Designing a minibinder against a toxin

The target is a toxin, or possibly one domain of it: MKYRLRRQAESDLVEIWNYTAVRWGMSQAERYVGQVLYMLDMLGGNPRLGSSASEVRSGYRKKAVGSHIIFYREDDGVIDVVRILHQRMDLQHHLNS

The starting binder is an 83-residue miniprotein: MTAEEYLRRLVRALRRAARGSRDPEARAAILFDIKERAMVKSGKASEEALRRARRVFRRLIRLYREKGLSFEEAAREVERELR

The site is mostly helical. Target residues Leu13, Val14, Trp17 and Leu37 form a hydrophobic patch, bordered by the acidic Glu10, Glu15, Glu30 and Asp41. The binder covers it mainly with its second helix.

All structures and effects on binding here come from computational prediction, not from measurement. Each variant is built on, and compared with, the best design so far, called the template.

1. Q: Does A13Q sacrifice predicted binding strength? A: Yes, the model expects a weaker binder. Ala13, in the binder's first helix, rests against target Glu30. With glutamine there, no reliable bound arrangement emerges. The longer side chain may lack room where a methyl group fits.

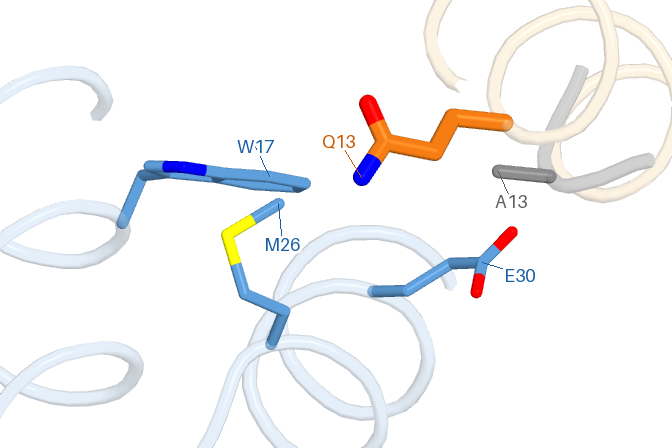
A13Q near target Trp17, Met26 and Glu30, with the old side chain gray, the new one orange and target residues blue. Here and below, any dashes link polar atoms that lie close in one sampled model; a bond that most other predictions lack is treated as absent in the text.

2. Q: If we swap in I34P, does the binder hold the target any differently? A: Yes, it is predicted to lose much of its hold. Binder Ile34, in the second helix, nestles against target Leu13, Val14 and Trp17, whereas the proline variant cannot be placed with confidence. Proline offers less hydrophobic reach and lacks the backbone NH that a helix needs, so both packing and helix probably suffer.

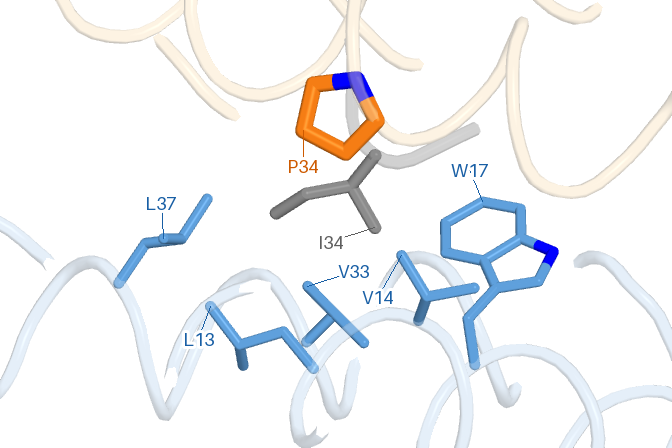
I34P overlaid on the template's pose, with target Leu13, Val14, Trp17, Val33 and Leu37.

3. Q: If the binder carried I30W, would its binding get stronger? A: No, it is expected to weaken sharply. Binder Ile30 lies against target Leu37, one helical turn before Ile34. Tryptophan is also hydrophobic, but leaves the docking uncertain, perhaps because its rigid double ring is too large for the space.

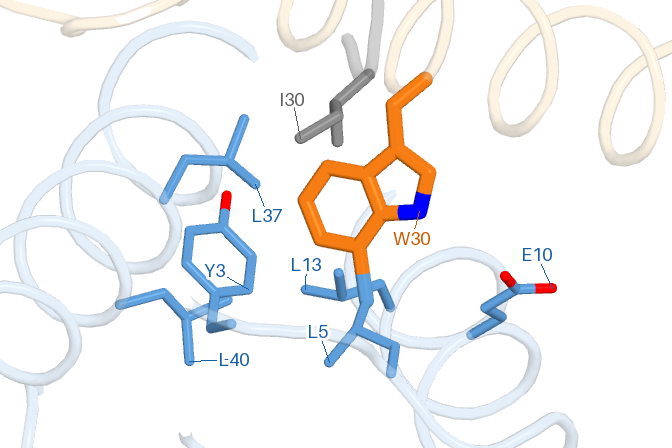
I30W with target Tyr3, Leu5, Glu10, Leu13, Leu37 and Leu40.

4. Q: Does the I34Y variant still hold the target as well as before? A: No, its modelled hold is far poorer. Isoleucine's fit against target Leu13, Val14 and Trp17 gives way to an ill-defined complex. Tyrosine tolerates a helix better than proline does, so shape probably matters too: a broad ring with a polar tip seems unsuited to this hydrophobic spot.

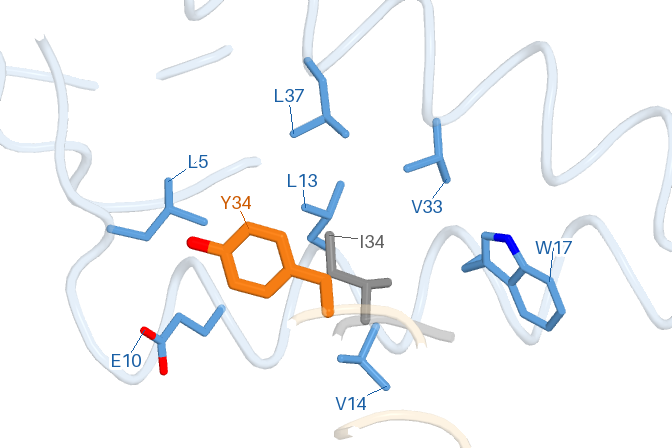
I34Y amid target residues including Leu13, Val14, Trp17 and Leu37.

5. Q: Does R52L make the binder bind better? A: Yes, predicted binding goes up, and this variant becomes the template. Position 52, in the binder's third helix, has no lasting contact with the target as either residue. Elsewhere, binder Leu31 now meets target Val33, and the backbone of binder Ala38 hydrogen-bonds to target Asn18. Leucine may steady the binder's fold, though the contacts do not reveal how the effect travels.

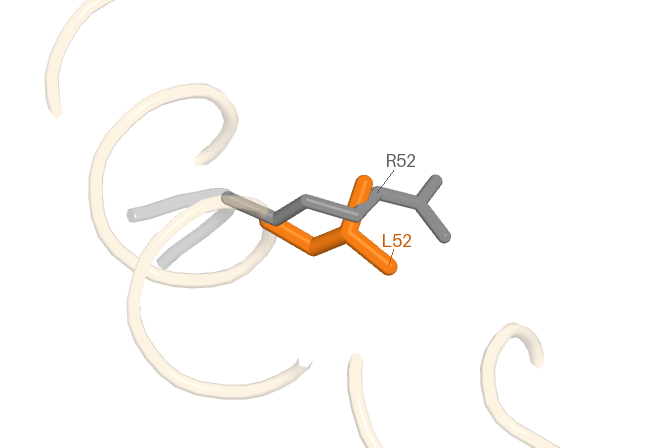
R52L, with no target residue near enough to be drawn.

6. Q: Does A26V cost any binding strength? A: Yes, computed strength falls. Early in the binder's second helix, alanine and valine alike only graze target Met1, so the contacts do not explain the drop. Added bulk may be awkward at this edge.

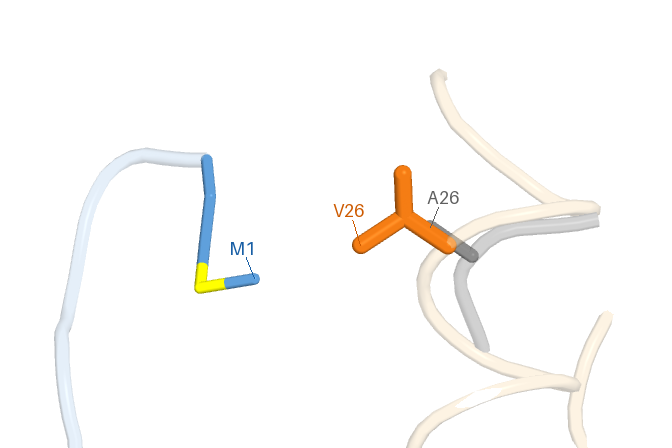
A26V beside target Met1.

7. Q: With A38K swapped in, does the binder's hold change? A: Yes, it is predicted to loosen greatly. Binder Ala38 sits against target Trp17 while its backbone bonds to Asn18. With lysine, the model finds no convincing placement. A long, charged side chain probably prevents the close approach that alanine allows.

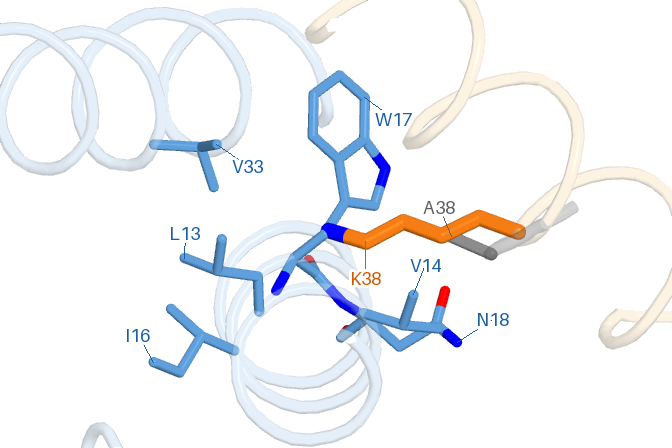
A38K overlaid on the template's pose, with target residues including Val14, Trp17 and Asn18.

8. Q: Would binding get stronger with R27K/K35R? A: No, it is expected to stay about the same, and the template is unchanged. Binder Arg27 touches target Leu37 and Tyr38 and forms a salt bridge with Asp41; Lys27 keeps only Leu37. Binder Arg35 keeps lysine's contact with target Trp17 but loses its bridge to Glu30. These bridges thus seem dispensable, at least while both positions remain long and positively charged.

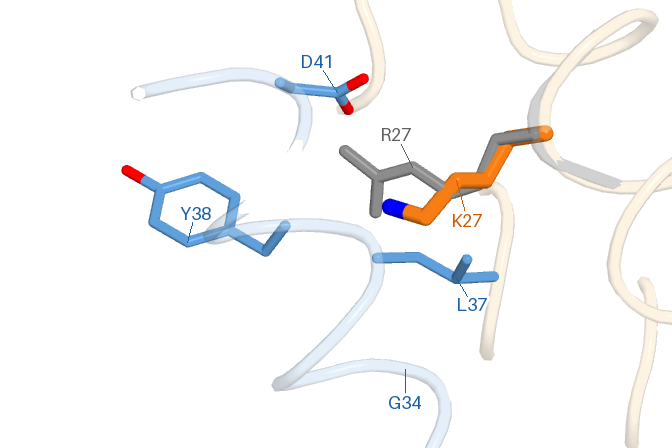
R27K with target Gly34, Leu37, Tyr38 and Asp41.

9. Q: Does the E25A/A26G variant hold on as well as the template? A: Yes, and even better in the prediction, so both mutations are carried forward. Binder position 25 stays clear of the target, and Gly26 gives up alanine's faint touch on target Met1. No new contact explains the gain. Less bulk at 26 would fit the valine result, and removing a negative charge might suit an acidic site, but neither mutation can be credited alone.

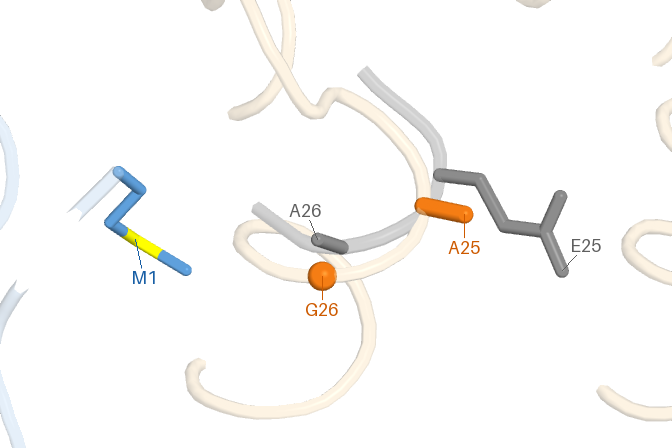
E25A/A26G near target Met1.

10. Q: Does R9F/R22K improve binding? A: No, modelled binding is worse. In the binder's first helix, Phe9 reaches target Trp17, Met26 and Ser27, where arginine had no stable contact, and binder Met1 picks up target Met26. Loop position 22 stays unengaged. However, binder Ile34 loses target Trp17, and binder Lys35 loses its bridge to Glu30. The new packing may come at the expense of the central fit, though the two mutations are not separated.

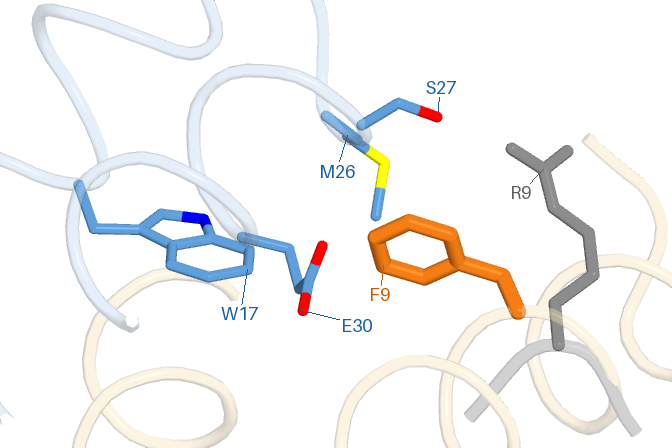
R9F with target Trp17, Met26, Ser27 and Glu30.

11. Q: Does D23S/I34V sacrifice binding strength? A: Yes, strength is predicted to drop. Ser23, in a binder loop, loses aspartate's marginal contact with target Met1. Binder Val34 still meets target Leu13, Val14 and Trp17, but with one carbon fewer it may fill the space less well. Either mutation could be responsible.

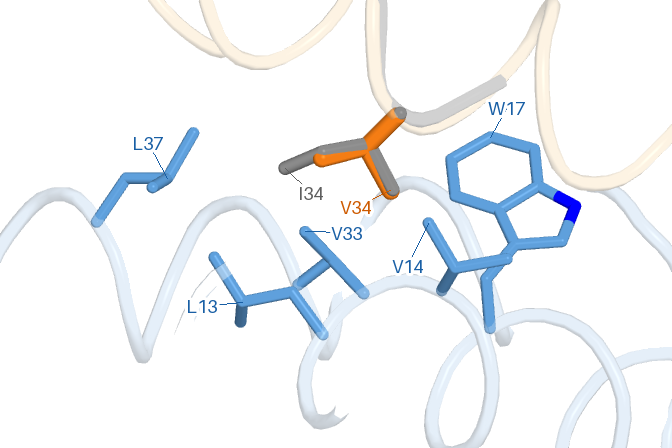
I34V with target Leu13, Val14, Trp17, Val33 and Leu37.

12. Q: If we swap in R37I, is the target held any differently? A: Yes, the computed hold is much weaker. Binder Arg37 pairs its charged tip with target Glu10 and lays its stem against Val14. The isoleucine variant has no dependable binding geometry. Isoleucine is shorter, branched and unable to form a salt bridge, so this position probably needs arginine's reach, charge or both.

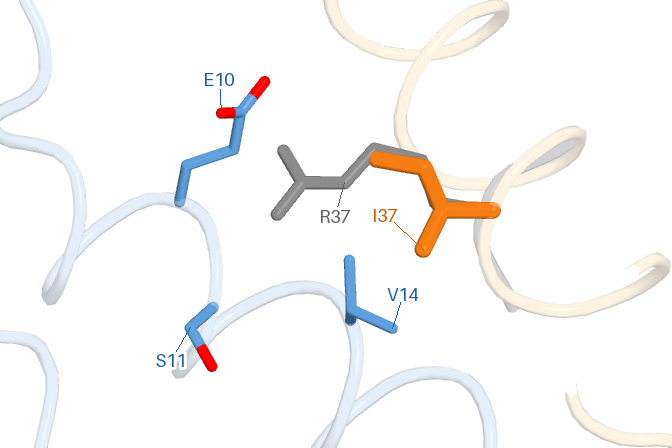
R37I with target Glu10, Ser11 and Val14.

13. Q: If the binder carried A38I, would it bind more strongly? A: No, the model expects it to weaken instead. The binder docks differently, with Ile38 against target Leu37 in place of alanine's contacts with Trp17 and Asn18. Since charged lysine and hydrophobic isoleucine both fare worse, size is the likely shared problem.

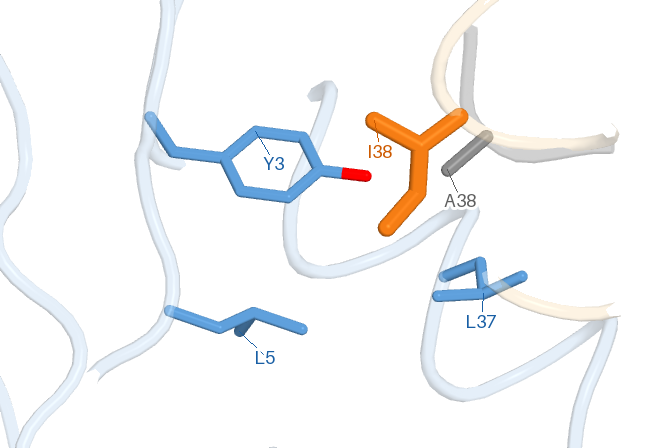
A38I with target Tyr3, Leu5 and Leu37, with the template binder overlaid on the variant's pose.

14. Q: Does the S21N variant keep its hold on the target? A: No, it is predicted to hold on far less well. This binder loop position only brushes target Asp41 as either residue, while binder Leu31 loses target Val33. That seems too little to explain so large a drop. Serine may help shape the loop that positions the second helix.

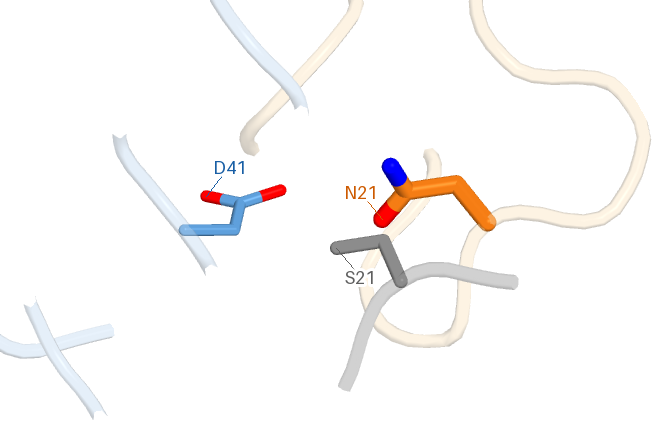
S21N beside target Asp41.

15. Q: Does I34E make for better binding? A: No, computed binding is much worse, and the model cannot settle on a complex. Glutamate would bury a negative charge where binder Ile34 meets target Leu13, Val14 and Trp17. Alongside proline and tyrosine, it suggests that this position needs a nonpolar side chain of about isoleucine's shape.

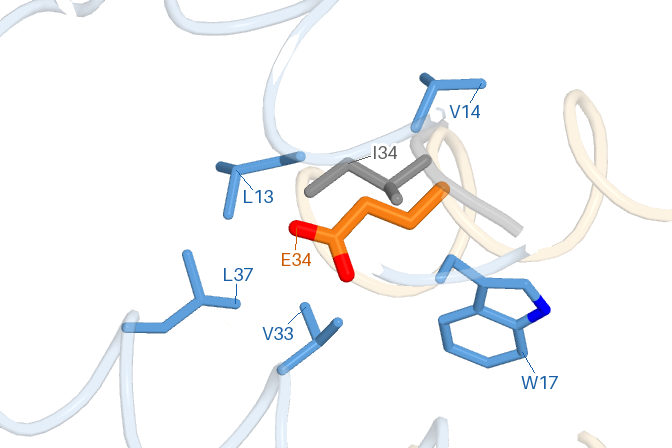
I34E overlaid on the template's pose, with target Leu13, Val14, Trp17, Val33 and Leu37.

16. Q: Does L31F give up any binding strength? A: No, predicted strength improves greatly, and this variant becomes the template. Binder Leu31 touches target Trp17 and Val33. Phenylalanine keeps Trp17 and exchanges Val33 for Glu30 and Leu37, while binder Met39 gains target Met26. The flat aromatic ring probably spans the surface between Trp17 and Leu37 more fully than leucine can.

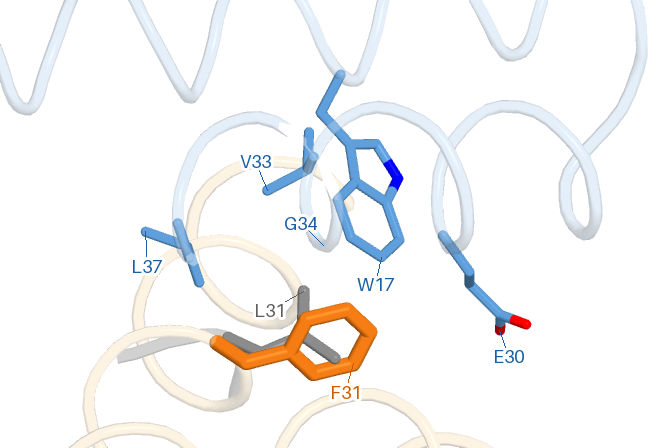
L31F with target Trp17, Glu30, Val33, Gly34 and Leu37.

17. Q: If we swap in F31L/K35Y, does the hold change? A: Yes, it is expected to weaken a great deal. Binder Leu31 touches target Trp17, Val33 and Leu37 but lacks the ring's contact with Glu30. Binder Tyr35 keeps Trp17 but cannot form lysine's salt bridge to Glu30. The hydrogen bond from binder Ala38 to target Asn18 disappears, and binder Arg16 comes close to the like-charged target Arg31. Undoing L31F plausibly explains much of the loss, leaving tyrosine's share unclear.

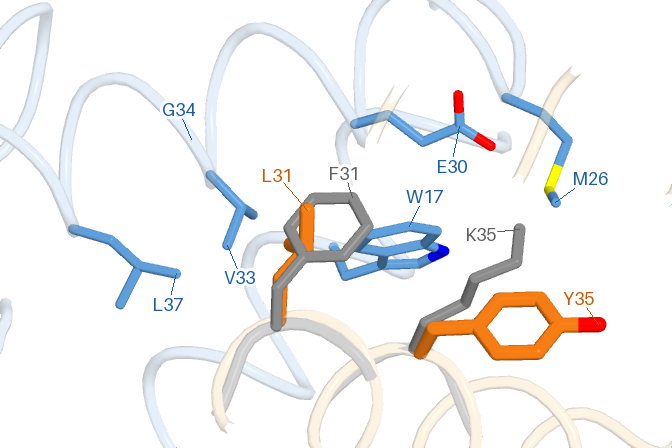
F31L/K35Y with target Trp17, Met26, Glu30, Val33, Gly34 and Leu37.

The best design overall is variant 16, which carries E25A/A26G/L31F/R52L. It has a confidently modelled interface and is predicted to bind far better than the starting binder.

Its sequence is: MTAEEYLRRLVRALRRAARGSRDPAGRAAIFFDIKERAMVKSGKASEEALRLARRVFRRLIRLYREKGLSFEEAAREVERELR

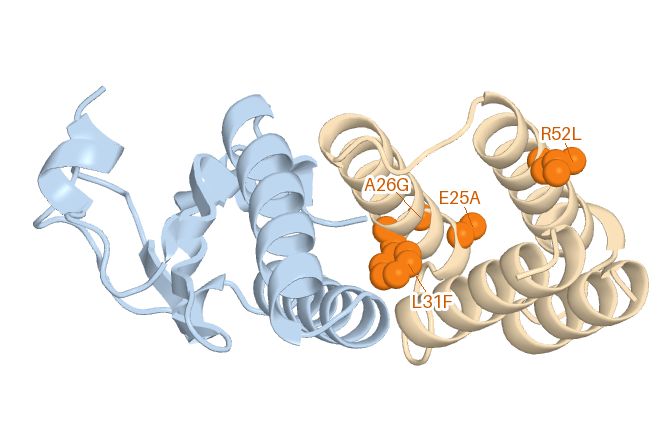
The whole final complex, with the target pale blue, the binder pale orange and side chains that differ from the start as orange spheres.

For this target, the predictions favor a helix with closely fitted hydrophobic side chains. Binder Ile30 lies against target Met1, Tyr3 and Leu37, Phe31 spans Trp17 to Leu37, and Ile34 meets Leu13, Val14 and Trp17. They favor small residues at binder positions 13 and 38, where alanine allows a close approach to target Glu30 and Trp17.

Around this core, the modelled interface uses positive binder side chains: Arg37 pairs with target Glu10, Lys41 with Glu15, Arg27 with Asp41, and Arg16 and Lys35 with Glu30. Arg37 looks worth preserving, while 27 and 35 tolerate a joint exchange of arginine and lysine. Away from the core, the predictions favor Ser21, Leu52 and the Ala25/Gly26 pair, for reasons the contacts leave open.

They disfavor larger side chains at binder positions 13, 26 and 38, tryptophan at 30, and proline, tyrosine or glutamate at 34. Extra contacts at the edge also seem a poor bargain when the central packing on target Trp17 is lost.